# Fitting a helical minibinder to a YdhG-like domain

How do you cover a surface that is greasy and charged at once? Our target, a YdhG-like domain-containing protein, presents strands bearing aliphatic side chains and tyrosines, with arginine and lysine close by. A binder that displaces water here has to reckon with the polar groups it buries along the way.

The target sequence is: MDSANKTRPTDGDVAAFLAAVPDERRRADGQFLAGLMSEVTGEPPVMWGPSIVGFGSRHYRYASGREGDVAAVSFSPRKAQTVLYLTGVPEDYADLLARLGPHTMGKGCLYLKRVDQADPTALREIIERSHQAAQTG

We start from this 74-residue minibinder: SEEEAADAFIDYYYQAQRALIRGDHDMAREVLVEAPRHLGHRRRYAGRLADVDLERVARLSDAEVRELVERVFQ

Folding the sequences together gives this model.
């Protein structure tokens, strides 16, 4: 059997995965985000590979004919910080990122050392905007 | 560390994949340049990232960028 796509949904138990995160801050932030993203998207949390918790899905097809699925909204608890995977580019979120509080933003990855220190309204709006963007592409 | 490298590889994949879904091929090109600079020396990733460099990536069409992302990260 070929190696599985690391970003495919799995039957993994999300609650068990989050509870097993060793760092207390990372664990609490992940549990909070799972609730928030589920509420915003209306979707249950699903494991996507070994470490990504995703909500909803979007099917895609490349010009090569290759197909797959990607979570509409997702996050991963990392050792040092939490990563949110957003649809789009930093410019799409500039207004919200200005209000969010401490963060680092890459090319679609939003990094938070403390989710509990983020502005909760800005955070929710970022998740909402990313979810909407994933559905319209 | 190996853990940090695996995290970075996953992040590069997600960044490129989501850029391509939005049609932002320039963002995908940036990832294709950055990933080999960061991870290309590591044995686990060297085969996937071989021959991916700035000059090649700059010359690719948008369709070729999509194909390269698929080959490198999938």
């Amino acid at each position: 059997m070929d190696s599985a796509n690391k970003t495919r949904p799995t039957d993994g138990d999300v609650a068990a995965f989050l509870a097993a995160v060793p760092d207390e801050r990372r664990r609490a932030d992940g549990q909070f985000l799972a609730g928030l993203m589920s509420e915003v998207t209306g979707e249950p949390p699903v494991m996507w590979g070994p470490s990504i918790v995703g909500f909803g899905s979007r099917h895609y097809r490349y010009a090569s004919g290759r197909e797959g699925d990607v979570a509409a909204v997702s996050f991963s608890p990392r050792k040092a910080q939490t990563v949110l995977y957003l649809t789009g580019v930093p410019e799409d979120y500039a207004d919200l990122l200005a209000r969010l509080g401490p963060h680092t933003m890459g090319k679609g990855c939003l990094y938070l050392k403390r989710v509990d220190q983020a502005d909760p309204t800005a955070l929710r709006e970022i998740i909402e905007r990313s979810h909407q963007a994933a559905q319209t592409g | 560390s190996e853990e940090e490298a695996a995290d970075a590889f996953i992040d590069y994949y997600y960044q490129a994949q989501r850029a391509l879904i939005r049609g932002d091929h320039d963002m995908a090109r940036e990832v294709l340049v950055e990933a080999p600079r960061h991870l290309g020396h590591r044995r686990r990733y060297a085969g996937r990232l071989a021959d991916v460099d700035l000059e090649r990536v700059a010359r690719l069409s948008d369709a070729e960028v999509r194909e390269l992302v698929e080959r490198v990260f999938q």

Every structure and binding outcome here is a computational estimate, and none has been measured.

At the outset, the binder's helix 1 lies across the target's strands, helix 2 meets the loop carrying target Lys107, and helix 4 reaches target Tyr62 and Arg66. Each variant is made from, and compared with, the best design so far, which we call the incumbent.

## Around the target's Lys107 loop

We begin with lysine in place of Pro36, in helix 2. Predicted binding is far stronger, and this variant becomes the incumbent. Neither residue holds a steady contact with the target. Elsewhere, binder Gln15 gains packing and a backbone hydrogen bond at target Gly108, while binder Met27 leaves target Val89. Proline lacks the amide hydrogen that a helix uses, so its removal plausibly helps through the binder's own fold.

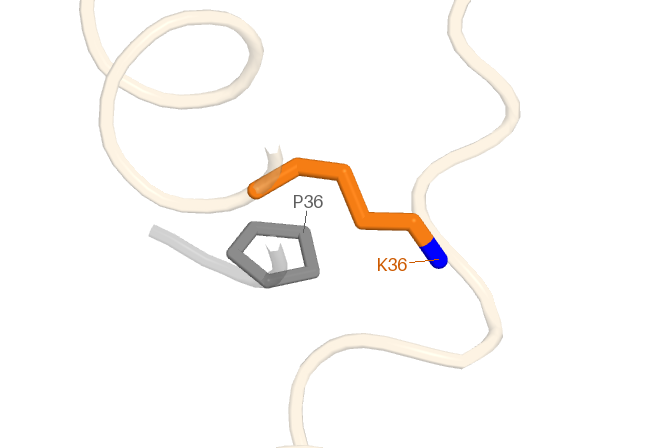
Lysine in place of Pro36, with the old side chain gray and the new one orange; target residues, blue in other close-ups, are too distant to be drawn. Only one of the repeated predictions is pictured each time, with dashes for its possible hydrogen bonds; the text follows the consensus of the predictions, so the two can differ.

Next comes glutamate in place of Met27, also in helix 2. The variant is inferior by the score, and we set it aside. Glutamate rests against target Lys107 as methionine does, but forms no salt bridge, and binder Gln15 loses its hydrogen bonds to the backbone of target Lys107 and Gly108. That loosening may be the cost.

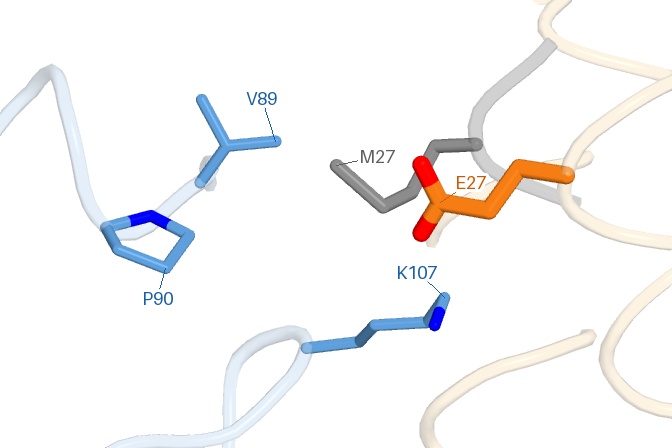
Glutamate in place of Met27, beside target Val89, Pro90 and Lys107.

What about threonine in place of Met27? The modelled interaction gets stronger, so Thr27 carries forward. Contact with target Lys107 persists, and binder Leu20 actually loses its packing against target Tyr62. The contacts do not explain this gain.

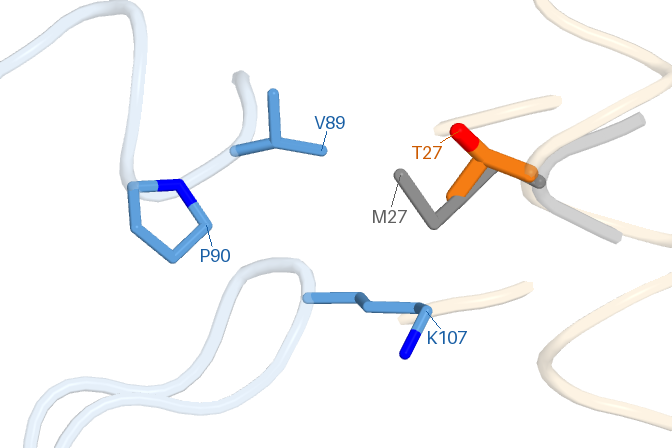
Threonine in place of Met27, beside target Val89, Pro90 and Lys107.

Now take asparagine in place of Gln15 and valine in place of Gln17, in helix 1, with asparagine in place of Phe73, in helix 4. Predicted binding is much weaker, and the binder cannot be placed reliably. In the incumbent, Gln15 hydrogen-bonds to the target's Lys107 loop, Gln17 to target Tyr60, and the Phe73 backbone to that of target Ala4. Shortening one glutamine and removing the other's amide could break such bonds, but we cannot single out a substitution.

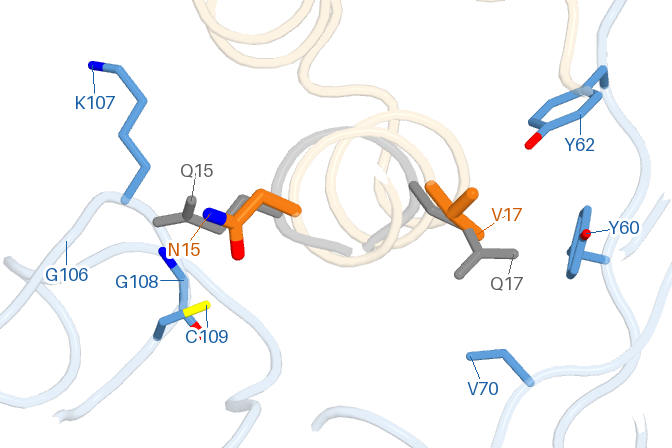
Asparagine in place of Gln15 and valine in place of Gln17, with target Tyr60, Val70, Lys107 and Gly108.

With proline in place of Glu30, in helix 2, the modelled interaction gets weaker. Proline still touches target Lys107, but binder Glu34, a turn along, loses its salt bridge to that lysine. A local distortion of the helix is a reasonable inference, and we keep Glu30.

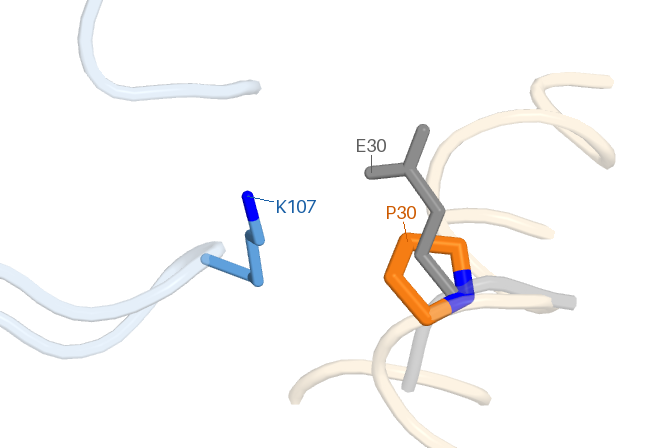
Proline in place of Glu30, next to target Lys107.

## The strand face and its rim

In helix 1, we consider asparagine in place of Ile21. This variant is far inferior by the score. Isoleucine nestles against target Arg58, Tyr60 and Val70; asparagine retains only Tyr60, and binder Gln17 also comes away from Val70. A polar amide seems a poor match for this largely hydrocarbon patch.

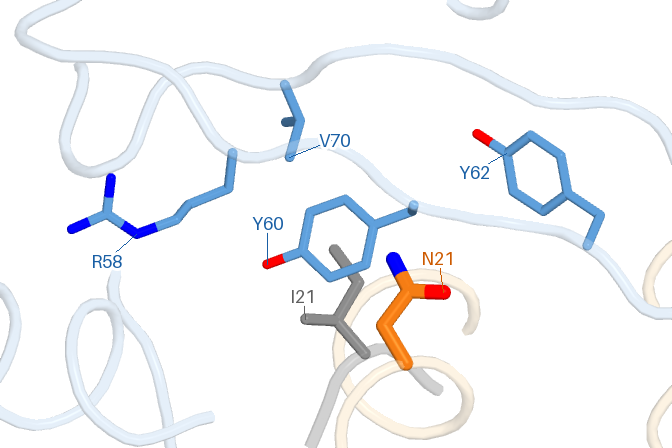
Asparagine in place of Ile21, among target Arg58, Tyr60, Tyr62 and Val70.

Put lysine in place of Tyr14, midway along helix 1, and predicted binding becomes far weaker. The tyrosine lies against target Thr7, Ile52 and Tyr85, whereas the lysine variant has no dependable binding position. Presumably a flexible, charged chain cannot stand in for a broad ring in these surroundings.

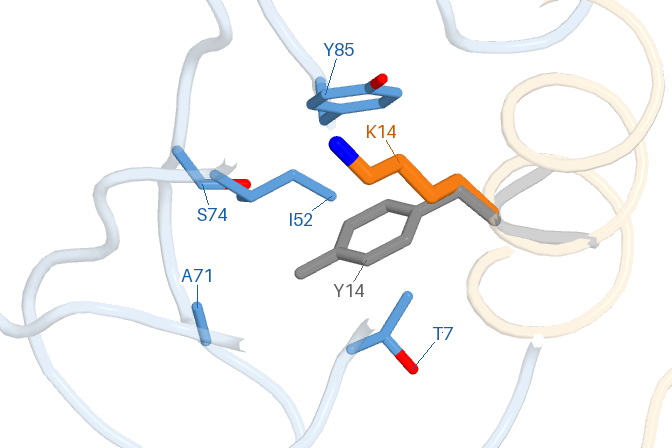
Lysine in place of Tyr14, laid onto the earlier pose, with target Thr7, Ile52, Ser74 and Tyr85.

Over in helix 4, we have phenylalanine in place of the binder's Glu70. It is superior by the score and gives us a new incumbent. The glutamate touches target Tyr62, hydrogen-bonds to Ser64 and pairs with Arg66; the ring instead lies against target Tyr62 and Arg66. Binder Glu67 takes over the salt bridge, and the binder's own Arg66 reaches target Tyr62. Adding aromatic packing while preserving that charge pair may outweigh the loss of the bridge from binder Glu34 to target Lys107.

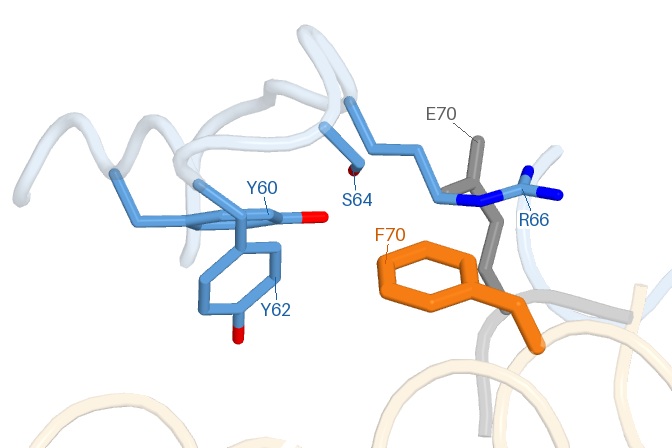
Phenylalanine in place of Glu70, with target Tyr60, Tyr62, Ser64 and Arg66.

Back in helix 1, alanine in place of Arg18 makes the modelled interaction much weaker. Arginine leans on target Val70 and hydrogen-bonds to Thr87, while alanine only grazes the target loop from Leu86 to Gly88. Binder Tyr13 and Gln15 lose contacts too, and new packing by binder Arg22 and Glu67 does not compensate. The position appears to need a side chain with reach.

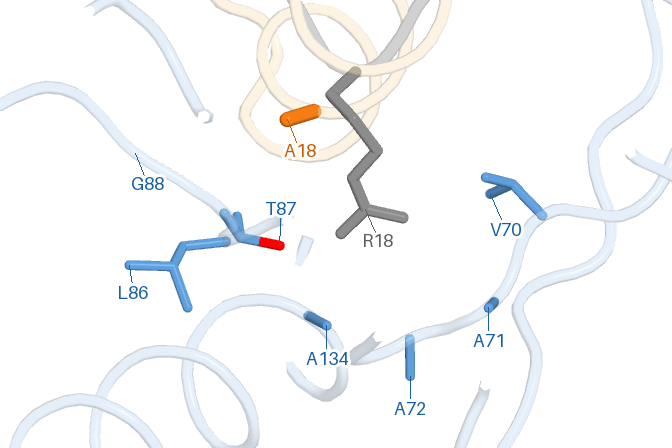
Alanine in place of Arg18, near target Val70, Leu86, Thr87 and Gly88.

## Helix 1 and the binder's periphery

Consider glutamate in place of Leu54, in a binder loop. Predicted binding is essentially unchanged, so the incumbent stays. Neither side chain engages the target consistently, which probably explains why a new charge matters so little.

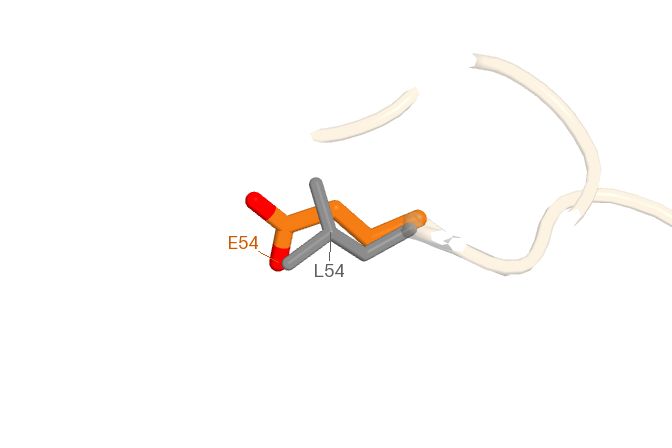
Glutamate in place of Leu54, with no target residue near enough to draw.

The next variant has leucine in place of Asp11, in helix 1. By the score, it is far inferior. Aspartate forms a salt bridge with target Arg78 and hydrogen bonds with target Tyr85 and Tyr111, none of which leucine's side chain can supply. The binder shifts: Leu11 meets target Lys107, Gly108 and Cys109, while binder Asp7 takes up the tyrosines. That another aspartate moves in suggests that this site favors a carboxylate.

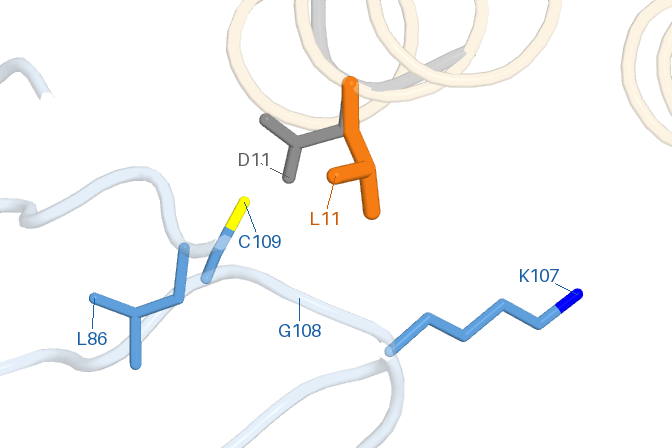
Leucine in place of Asp11, with the old binder laid onto the new pose, near target Leu86, Lys107, Gly108 and Cys109.

How does leucine in place of Tyr14 fare? Predicted binding is much weaker. Leucine keeps target Thr7 and Tyr85 but misses Ile52, although binder Arg18 now also touches Tyr85. Taken with the lysine variant, this suggests that the ring's size and shape matter, and that hydrophobicity alone is insufficient.

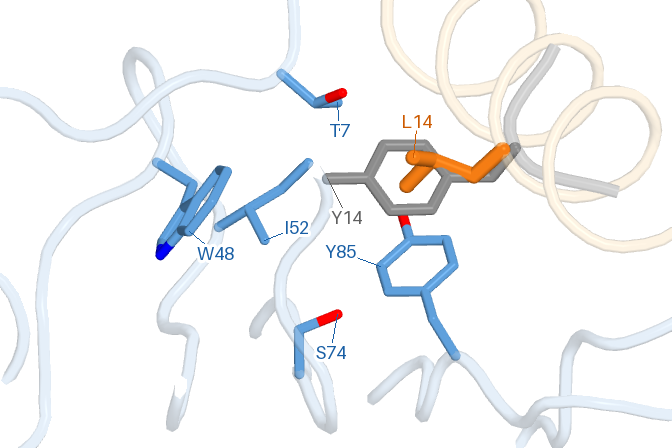
Leucine in place of Tyr14, with target Thr7, Trp48, Ile52 and Tyr85.

With aspartate in place of Ile21, the modelled interaction gets far weaker. Packing against target Tyr60 and Val70 gives way to glancing contact with Arg58 and Tyr60, and binder Tyr13 and Gln15 lose contacts as well. Despite the nearby arginine, no salt bridge appears, so the cost of stripping water from the acid probably goes unpaid.

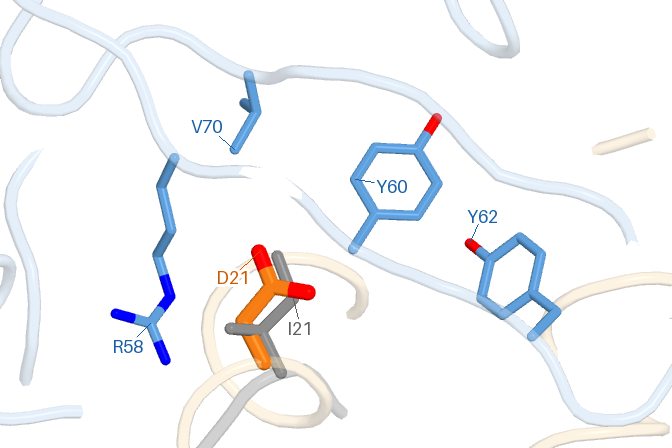
Aspartate in place of Ile21, among target Arg58, Tyr60, Tyr62 and Val70.

Earlier in helix 1, alanine in place of Phe9 comes out about level by the score, and we retain the incumbent. Both residues merely brush target Ser3, so this ring seems to contribute little to the interface.

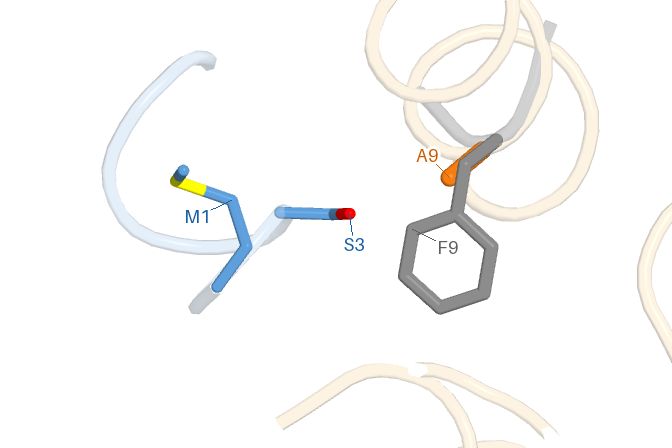
Alanine in place of Phe9, near target Met1 and Ser3.

Now we look at valine in place of Ile21. Predicted binding hardly moves, and isoleucine stays. Valine preserves the packing against target Tyr60 and Val70, adds Arg58, and hydrogen-bonds through its backbone to target Tyr62. Set beside asparagine and aspartate, it suggests that a branched, nonpolar side chain is what counts here.

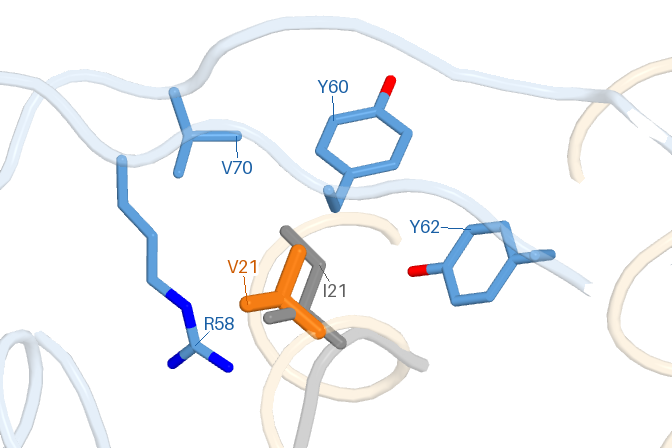
Valine in place of Ile21, among target Arg58, Tyr60, Tyr62 and Val70.

## The target's Thr87 loop and the flanks of the site

One variant combines tyrosine in place of Ile21 and serine in place of Arg22, in helix 1, with asparagine in place of the terminal Gln74. The modelled interaction gets much weaker. Tyr21 lies against target Arg58 and Ala134, abandoning Tyr60 and Val70. Ser22 scarcely reaches target Gly88, where arginine packs, and Asn74 loses contacts that are already faint. Binder Glu34 does regain its bridge to target Lys107. Tyrosine may be too bulky here, but its effect is not isolated.

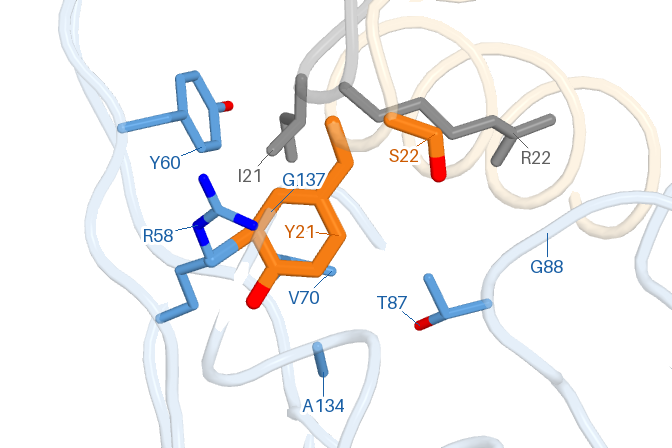
Tyrosine in place of Ile21 and serine in place of Arg22, with target Arg58, Tyr60, Gly88 and Ala134.

Another combines tryptophan in place of Arg18 and isoleucine in place of Leu20, in helix 1, with tyrosine in place of Phe73, in helix 4. Predicted binding is stronger, and all three substitutions enter the incumbent. Trp18 gives up arginine's hydrogen bond but spreads across target Arg58, Val70, Ala72, Thr87 and Ala134, while binder Arg22 bonds to the Thr87 backbone. Ile20 settles against target Tyr62, which leucine only skims. Tyr73 loses the backbone bonding to target Ser3, and target Val70 gains binder Tyr14 as it loses Ile21. Broader packing is a plausible cause, though the credit belongs to the set.

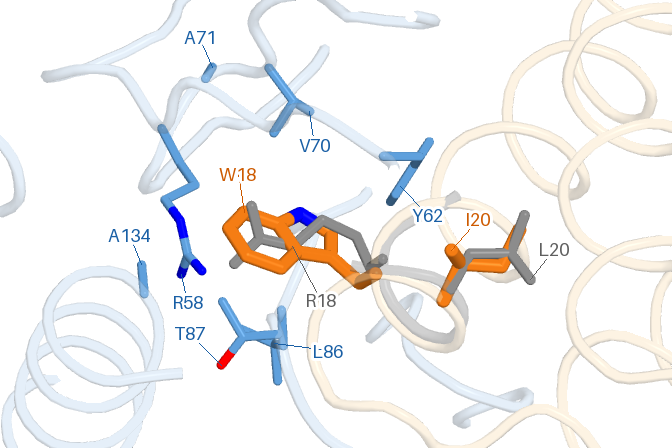
Tryptophan in place of Arg18 and isoleucine in place of Leu20, with target Arg58, Tyr62, Val70, Thr87 and Ala134.

In helix 3, asparagine in place of Arg48 leaves the modelled interaction much as it is, and is not adopted. Arginine has only a marginal contact with target Ser3 and asparagine has no lasting one, so there is apparently little to lose.

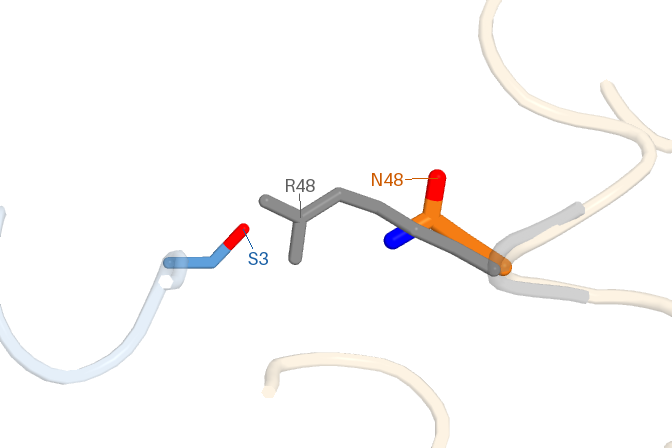
Asparagine in place of Arg48, near target Ser3.

Take serine in place of Asp7 and threonine in place of Arg22, in helix 1, plus serine in place of Val31, in helix 2. This variant is far inferior by the score, and its placement on the target is uncertain. In the incumbent, Asp7 pairs with target Arg78, Arg22 bonds to the backbone of target Thr87, and Val31 touches target Lys107. Trimming these separate supports together may unseat the binder, but we cannot apportion the blame.

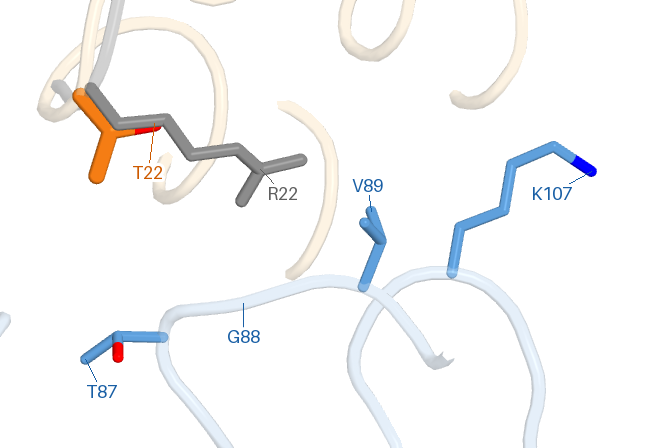
Threonine in place of Arg22, laid onto the earlier pose, with target Thr87, Gly88, Val89 and Lys107.

## The interface as a whole

The best design overall carries Trp18, Ile20, Thr27, Lys36, Phe70 and Tyr73. Its predicted binding is far stronger than that of the starting design, and its interface is modelled with confidence.

Its sequence is: SEEEAADAFIDYYYQAQWAIIRGDHDTAREVLVEAKRHLGHRRRYAGRLADVDLERVARLSDAEVRELVFRVYQ

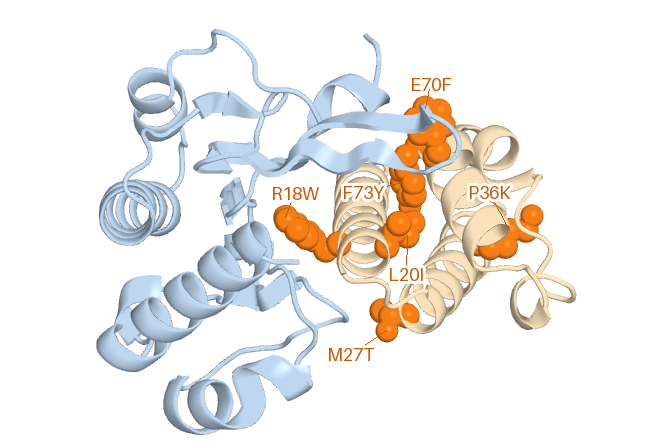
The final complex, with the target pale blue, the binder pale orange, and side chains that differ from the start as orange spheres.

So what does this target want? The predictions favor an interface carried by helix 1: a carboxylate at binder position 11 for target Arg78, Tyr85 and Tyr111, an aromatic ring at 14 that reaches target Ile52, a large side chain at 18, and isoleucine or valine at 21. They also support keeping binder Asp7, Gln15, Gln17, Ile20, Arg22 and Val31, though that evidence, like the case for tryptophan at 18, comes from combined substitutions.

On the flanks, they favor phenylalanine at binder position 70 against target Arg66, and threonine over methionine or glutamate at 27, beside target Lys107. They are largely indifferent to the substitutions tried at 9, 48 and 54. What they argue against is proline in helix 2, a hydrocarbon at 11, losing the ring at 14, a tiny residue at 18, and polar or charged groups at 21.